Reading a two-helix binder against a DUF192 domain

Target: MKTIQLRKSSPPRTLLNLKVCDTFFNRFRGLMLTKELAPDGGIMLVGDAESKVNASIHTMFMRYDITVLWLDKDRVLVDKVLAKKWKLYYAPQAPAQYILEMHPDRFDDFAIGDKFEIL
Starting binder: QQLDEESAKLLEFLAERMEPKFKEIEKMNLTKEEVYDKMEETVDDLMGEFKEMMEAEKKKKKKQ

The predicted pose of the binder on its target:
């Protein structure tokens, strides 16, 4: 599974080290049953296109809560949630193509409209 | 973790099969870490089973 570095384009330029999930099974598995996240770690779920329905997530079998960021096709943050573990459904308010899942302490580090770049 | 129509079927598949496993694991008096290790093994096994079932269905649908 590939790991990439993603950075917020504007200061503070927070850097994330994310595993890319781009297959059906890897996107479903995500962080299920993992013990803990590094503060700058997590996953990026890659969709085929912008969608509200296909950008929905679950947190079943999670051991902890997570910060969820929904990015559009241009990797601009369009929605975020601090997702509680063991919930069936969270969906973005706008179509998204990329979903970032990361440490719950990261939630307040990002604002709607933030742009991300792949290094 | 992504939830679309296909993944919802996988979630239902897991939910139906994980309940008896949870009850079985509770009886073992395992440490917290051992419980999660058992759950992870079980989920991975079931996801493999589901993948095989999906591959078999795709093969029949393609039929050409």
């Amino acid at each position: 599974m590939k790991t990439i570095q993603l950075r917020k384009s504007s200061p503070p330029r927070t850097l994330l080290n994310l595993k890319v999930c781009d297959t059906f099974f890897n996107r479903f598995r995500g962080l299920m049953l993992t013990k803990e996240l590094a503060p700058d770690g997590g996953i990026m779920l890659v969709g085929d296109a912008e969608s509200k329905v296909n950008a929905s997530i679950h947190t079943m079998f999670m051991r902890y809560d997570i910060t969820v960021l929904w990015l559009d096709k241009d990797r601009v943050l369009v929605d975020k949630v601090l997702a509680k573990k063991w919930k069936l459904y969270y969906a973005p308010q706008a179509p998204a193509q990329y979903i970032l899942e990361m440490h719950p302490d990261r939630f307040d580090d990002f604002a709607i409209g933030d742009k991300f770049e792949i290094l | 973790q992504q939830l679309d129509e296909e993944s919802a079927k996988l979630l239902e598949f897991l939910a139906e099969r994980m309940e008896p496993k949870f009850k079985e694991i509770e009886k073992m008096n395992l440490t917290k870490e051992e419980v999660y290790d058992k759950m992870e093994e079980t989920v991975d096994d079931l996801m493999g089973e589901f993948k095989e079932m999906m591959e078999a269905e795709k093969k029949k649908k393609k039929k050409q």

The target is a DUF192 domain-containing protein from an Anaerolineaceae bacterium, and the binder is a 64-residue minibinder built mainly from two helices. Everything said here about structure and binding is computed by structure prediction; none of it has been measured.

The site on the target is greasy with a charged rim. Its helices supply F24, F25 and F28 alongside the positive R27 and R29. Its loops add M32, L33, M60, F61, W86, L88 and Y89, the positive K35 and R63, and a polar stretch from V53 through N54, S56 and I57 to H58. Strand residues L45 and E101 complete it. The starting binder has no dependable modelled pose here, so its contacts cannot be read. Each step below tests an edit on the parent, meaning the best design so far.

Step 1. L14 sits in the middle of the binder's helix 1. What does L14Y do, trading a greasy side chain for a larger aromatic one with a hydroxyl? Prediction: it comes out behind the parent. Neither version has a pose firm enough to show what residue 14 touches, so the contacts don't explain the result. The added size and polarity may be unwelcome, but that is only an inference. The parent stays.

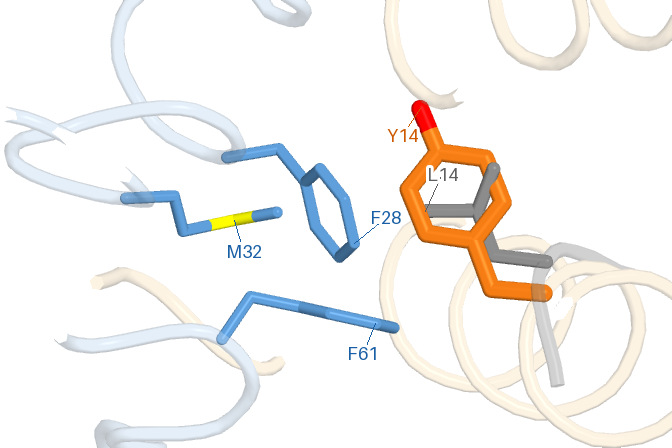
L14Y on the binder, with the old side chain in gray, the new one in orange and target residues F28, M32 and F61 in blue. In every panel, a dashed line is a polar contact in that particular model; the description keeps to bonds found in a majority of the models.

Step 2. One turn earlier on helix 1 is L10. Does L10I matter, when both side chains are greasy and equal in size? Prediction: the effect is negative. With no reliable pose before or after, there is no contact to blame. Since size and greasiness barely change, the branched shape of isoleucine is the likelier culprit. The starting binder remains the parent.

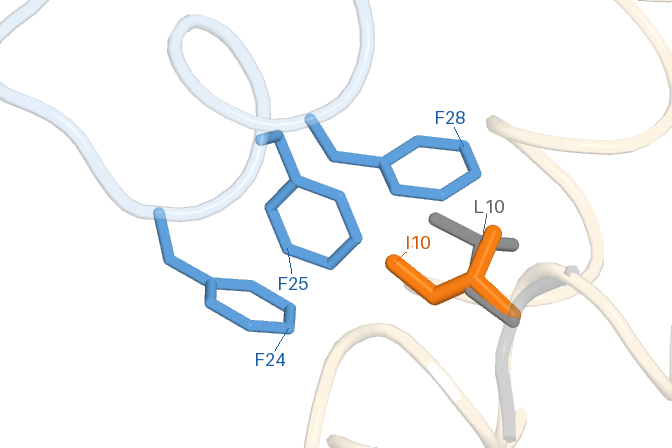
L10I on the binder, shown with target residues F24, F25 and F28.

Step 3. Y36 lies on the binder's helix 2. What follows from Y36D, which swaps a large aromatic ring for a small negative group? Prediction: the edit is harmful, and the parent is kept. Residue 36 has no trustworthy contacts in either model. Losing the ring's broad, mostly nonpolar surface is a reasonable suspicion, no more.

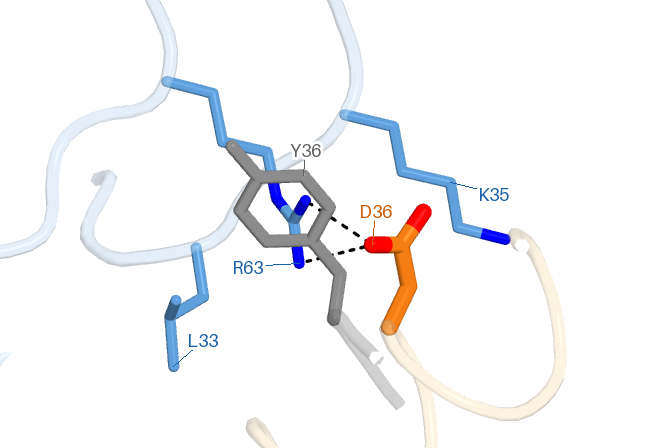
Y36D on the binder, shown with target residues L33, K35 and R63.

Step 4. M39 is also on helix 2, about one turn after Y36. Can M39F, a flexible greasy side chain exchanged for a rigid aromatic one, improve matters? Prediction: it underperforms the parent in silico. Again neither model places residue 39 confidently against the target. Both side chains are nonpolar, so the stiffer, bulkier ring may be what fits less well. The edit is dropped.

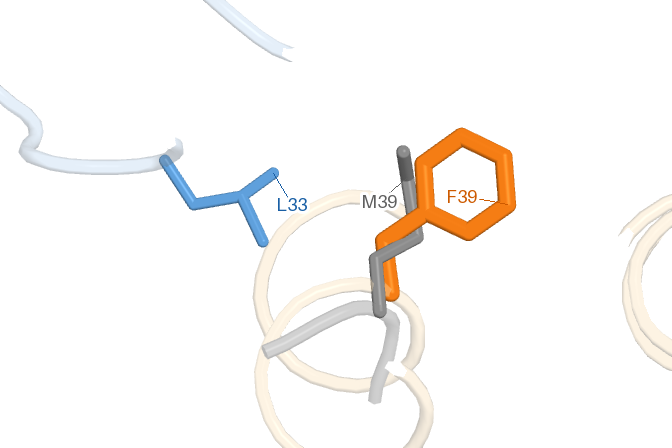
M39F on the binder, shown with target residue L33.

Step 5. Q1 is the first residue of the binder, in the loop before helix 1. What does Q1W bring, placing the largest natural side chain at the chain's tip? Prediction: it falls behind the parent, which stays as it was. No contact can be read with confidence for Q1 or W1. Sheer bulk is one possible reason, though the models don't demonstrate it.

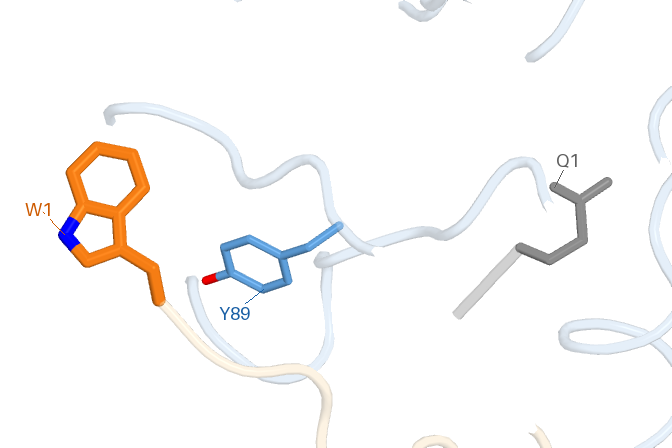
Q1W on the binder, with the old binder laid onto the new pose and target residue Y89 shown.

Step 6. Two edits now arrive together: E6Y+E33D. The first, near the start of helix 1, replaces a negative side chain with an aromatic one; the second, near the start of helix 2, keeps the charge but shortens its reach. How does the pair fare? Prediction: the combined effect is negative, and neither edit is kept. Neither position has a dependable contact before or after. Because the edits came together, the loss can't be assigned to either one.

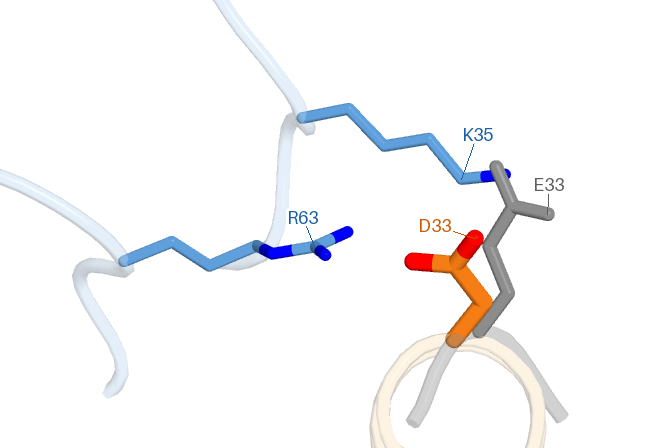
E33D, from the pair E6Y+E33D, shown with target residues K35 and R63.

Step 7. S7 follows E6 on helix 1. What is the result of S7E, which puts a longer, negative side chain where a small polar one was? Prediction: it is harmful, so S7 remains in the parent. The contacts offer no explanation, as neither model is settled enough to show any. Extra size and charge are both candidates, and nothing here separates them.

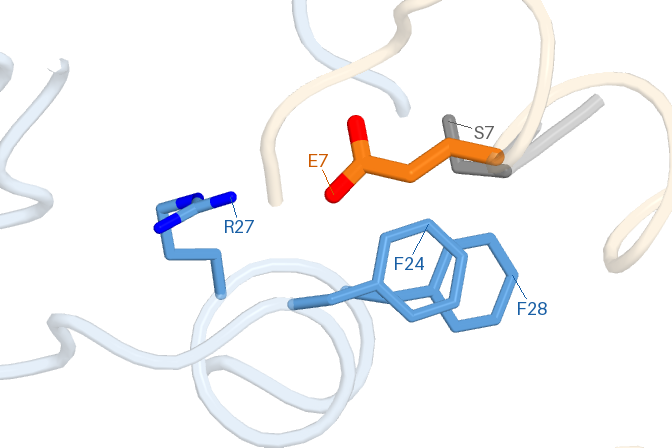
S7E on the binder, shown with target residues F24, R27 and F28.

Step 8. Back to L10 on helix 1. How does L10Q compare, with a polar amide in place of a greasy side chain? Prediction: it trails the parent, and L10 is retained. As with the isoleucine tried there, no reliable contact exists on either side of the comparison. This time the change is chiefly one of polarity, which may be the problem if the position needs a greasy side chain.

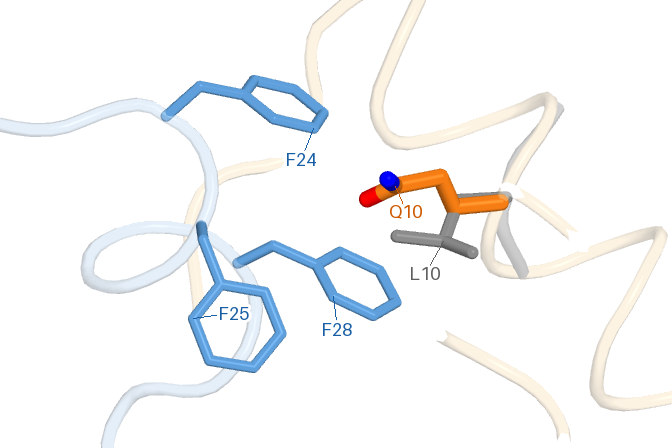
L10Q on the binder, shown with target residues F24, F25 and F28.

Step 9. E6 is revisited alone. What does E6Q do, removing the negative charge while keeping nearly the same size? Prediction: it is harmless, ranking about level with the parent. The edited model does give a readable contact, with Q6 resting against the target's F24, where E6 had none that could be trusted. That contact alone evidently doesn't lift the prediction. The edit isn't carried forward.

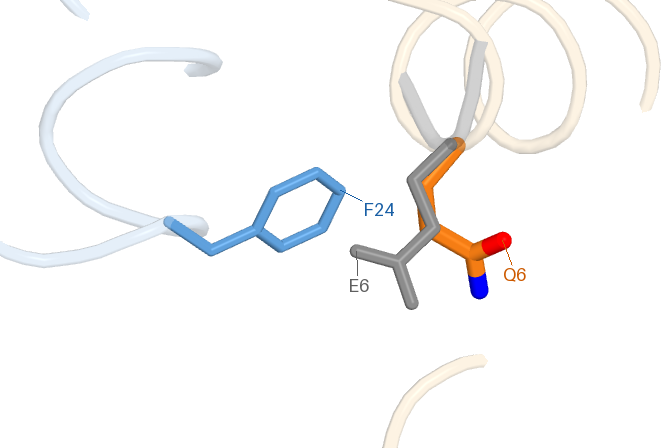
E6Q on the binder, shown with target residue F24.

Step 10. Another pair comes in: Q2R+L11F. Q2, in the opening loop, becomes long and positive; L11, on helix 1, becomes aromatic and larger. Is the pair an improvement? Prediction: no, it comes out behind, and the parent keeps Q2 and L11. Neither residue has a confident placement before or after. The result belongs to the pair, and can't be pinned on the charge or on the ring.

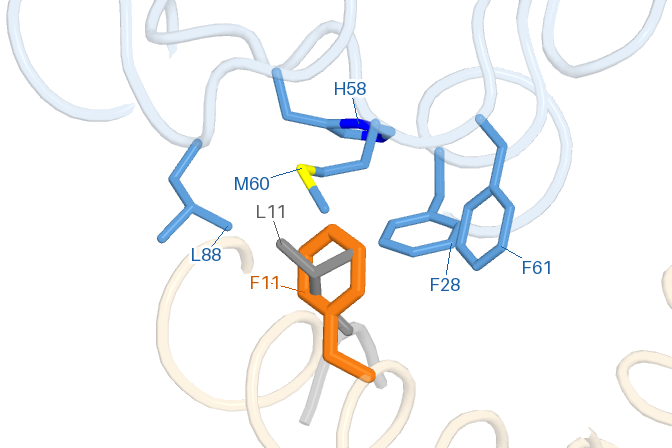
L11F, from the pair Q2R+L11F, shown with target residues F28, H58, M60, F61 and L88.

Step 11. F22 lies towards the end of helix 1. What changes with F22M, a rigid aromatic side chain traded for a flexible greasy one? Prediction: the edited binder outperforms the parent in silico and becomes the new parent. Yet M22 makes no lasting contact with the target, so direct contact can't explain the gain. An effect within the binder itself is possible, but the contacts don't show one.

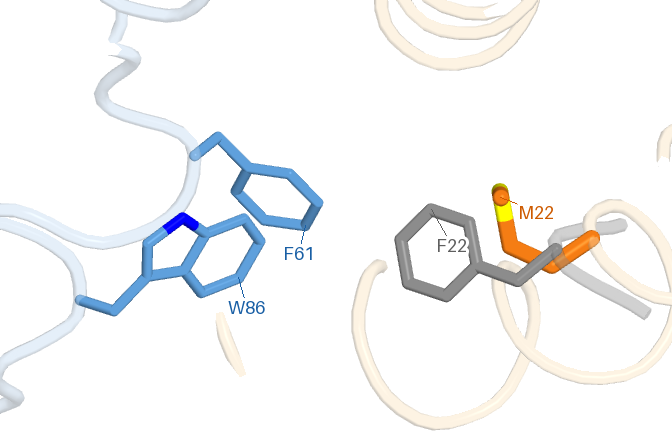
F22M on the binder, shown with target residues F61 and W86.

Step 12. The parent now carries M22. On helix 2, what does E33K do, reversing the charge from negative to positive? Prediction: it is strongly harmful, and E33 stays. In the parent, E33 lies against the target's K35 and forms salt bridges with K35 and R63. With K33 the confident pose disappears altogether. The likely reason is charge: a lysine would face two positive residues and repel them where glutamate attracted them.

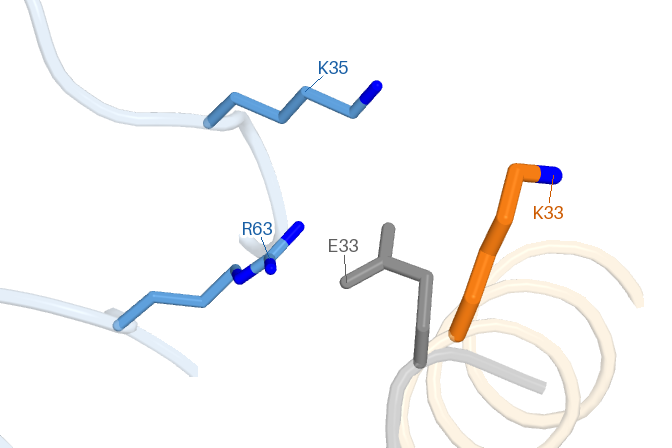
E33K on the binder, shown with target residues K35 and R63.

Step 13. L11 comes up again, this time by itself. Does L11V, a slightly smaller greasy side chain, serve as well? Prediction: it falls far behind the parent, which keeps L11. The leucine nestles against the target's F28, H58 and M60; with valine, no dependable pose remains. Valine is just as nonpolar in kind but offers less surface to bury, which may be the cost.

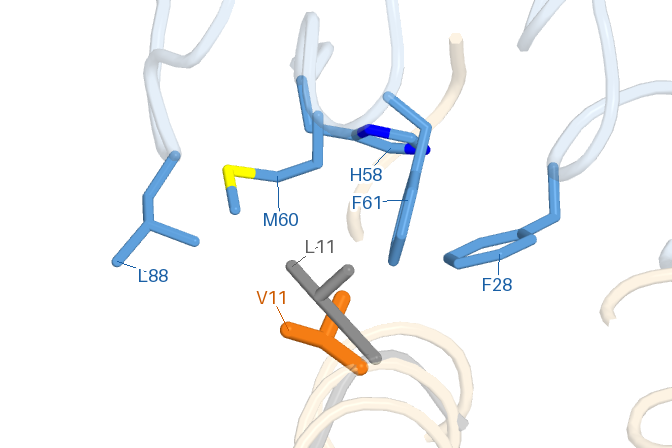
L11V on the binder, shown with target residues F28, H58, M60, F61 and L88.

Step 14. Q1 returns, at the binder's tip. What does Q1G do, stripping the side chain away entirely? Prediction: it comes out far ahead and is carried forward. Q1 had leaned on the target's F28, G30, M32 and H58, and all that packing goes. What stays is made by the binder's backbone: a hydrogen bond to the backbone of H58 and another to E101. Elsewhere, the binder's M47 gains contact with F25. Perhaps this tip works best without bulk, which also fits the poor showing of tryptophan.

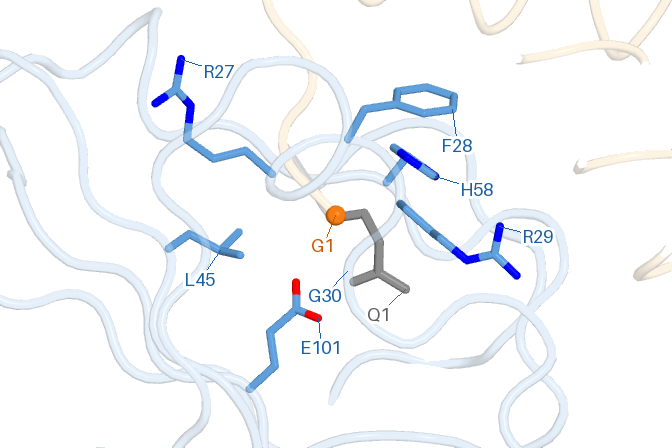
Q1G on the binder, shown with target residues R27, F28, R29, G30, L45, H58 and E101.

Step 15. K51 sits further along helix 2. Does K51R matter, when both side chains are long and positive? Prediction: it is harmless, with the two designs about level. K51 rests against the target's F25, and R51 does the same. Like charge and similar length plausibly account for the tie. The parent, now with G1 and M22, is left unchanged.

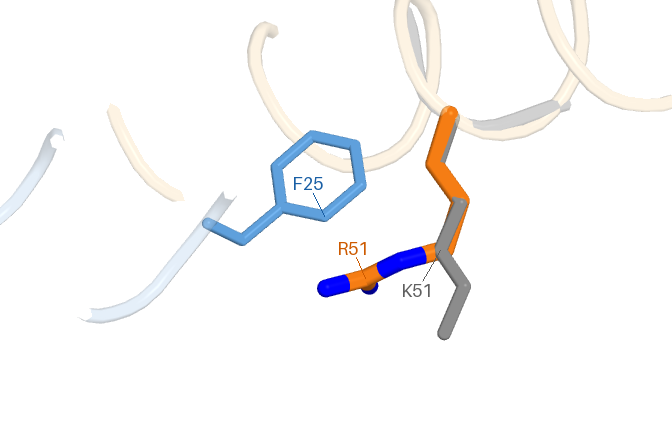
K51R on the binder, shown with target residue F25.

Step 16. Two helix 1 edits are made at once: S7G+A15L. One removes a small polar side chain; the other enlarges a small nonpolar one. What is their joint effect? Prediction: it is positive, and both edits join the parent. S7 had packed against the target's F24 and F28, while G7 only grazes them. A15 had no steady contact, whereas L15 reaches M60 and F61. The binder's L3 also gains S56, and M47 loses F28. The new greasy contact from L15 is an attractive explanation, but neither edit was tested alone, so the credit stays shared.

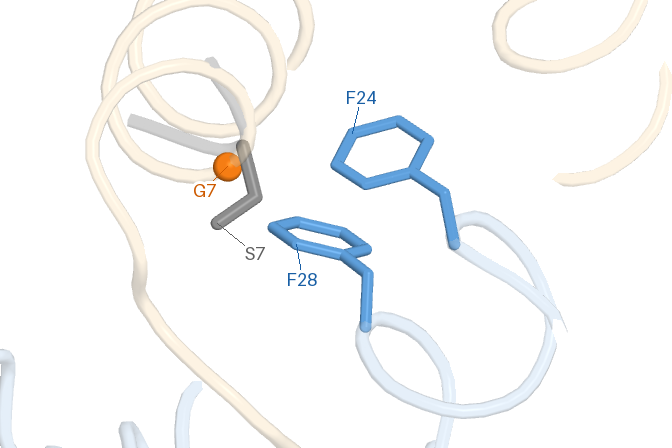
S7G, from the pair S7G+A15L, shown with target residues F24 and F28.

Step 17. Q2, in the opening loop, is tested alone. How does Q2D perform, with a shorter, negative side chain close to the target's R27? Prediction: it is far worse than the parent, and Q2 is kept. Both residues pack on R27 and share a backbone-to-backbone hydrogen bond with it. D2 exchanges the glutamine's side-chain hydrogen bond to R27 for a salt bridge, but loses the one to the backbone of N54. G1 also loses its bond to E101, while M47 gains contact with R29. Aspartate's shorter side chain may explain the lost link to N54; the new salt bridge evidently doesn't compensate.

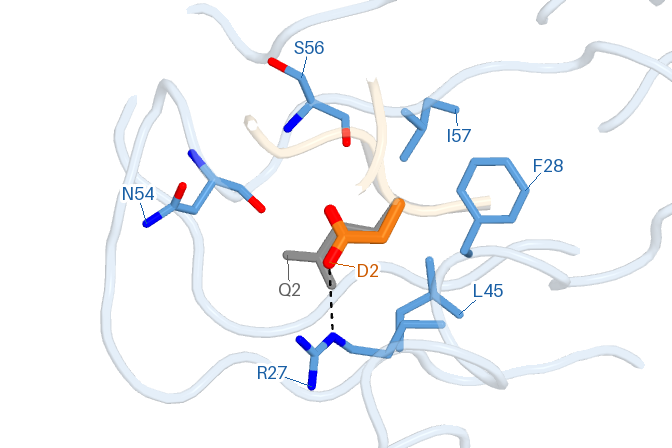
Q2D on the binder, shown with target residues R27, F28, L45, N54, S56 and I57.

Step 18. K27 sits beyond M22 in helix 1. What happens with K27A, which removes a long positive side chain? Prediction: it makes next to no difference, and the parent stands. Neither K27 nor A27 has a steady contact with the target, which suits a neutral result. M47 does lose its contact with F25, without a visible penalty in the ranking.

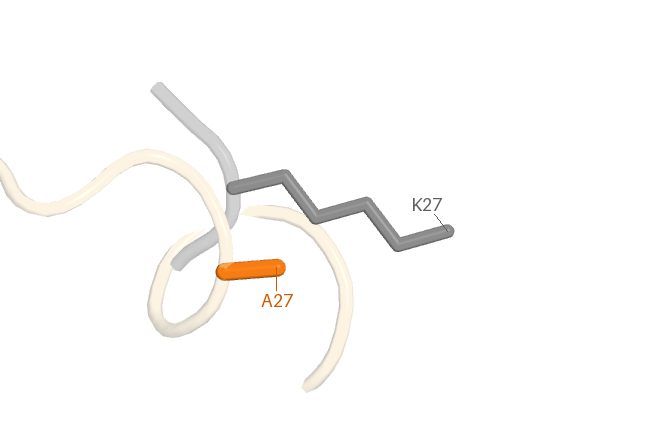
K27A on the binder, with no target residue close enough to be drawn.

The best design is therefore the parent from step 16, which carries Q1G, S7G, A15L and F22M. It is predicted to be far better than the starting binder, and its modelled interface is confident.

Final binder: GQLDEEGAKLLEFLLERMEPKMKEIEKMNLTKEEVYDKMEETVDDLMGEFKEMMEAEKKKKKKQ

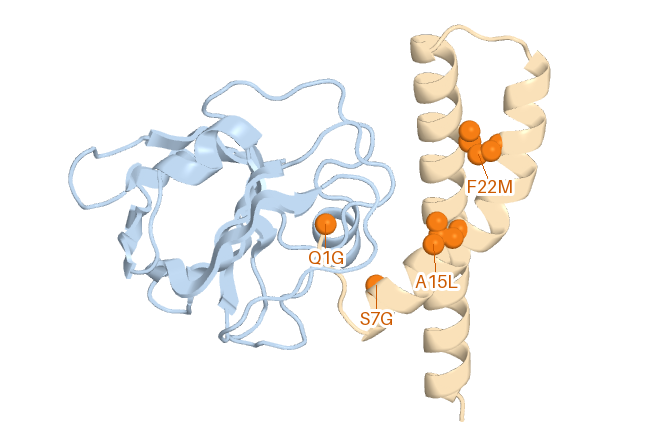
The whole final complex, with the target in pale blue, the binder in pale orange and the side chains that differ from the start as orange spheres.

What does this target want from a binder? The predictions favor a greasy face on helix 1. In the final model, L10 covers F24, F25 and F28; L11 covers F28 and M60; L14 and L15 reach F61, with L14 also on F28 and L15 on M60. Leucine looks best where it was tested: isoleucine and glutamine fall behind at 10, valine falls far behind at 11, and tyrosine trails at 14. The case for L15 is weaker, as it arrived with G7.

The opening loop needs precision more than bulk. Glycine is favored at 1, where the backbone does the bonding and tryptophan does poorly. Glutamine is favored at 2, where its side chain bonds to both R27 and the backbone of N54. L3 adds a backbone bond to S56 and greasy contacts around it.

Helix 2 needs a mix. Negative side chains suit the positive rim: E33 pairs with R63, and E40 and D44 pair with R29. Between them, Y36 and M39 lie on L33, and the aspartate and phenylalanine tried there rank lower. Further along, M47, F50, K51 and M54 gather around F25, where arginine serves as well as lysine at 51.

The things to avoid are a positive charge at 33, a large side chain at 1, and a polar one at 10. Some doubt remains: the edits in steps 1 to 10 were judged against a parent without a dependable pose, and the gain from F22M has no contact to explain it.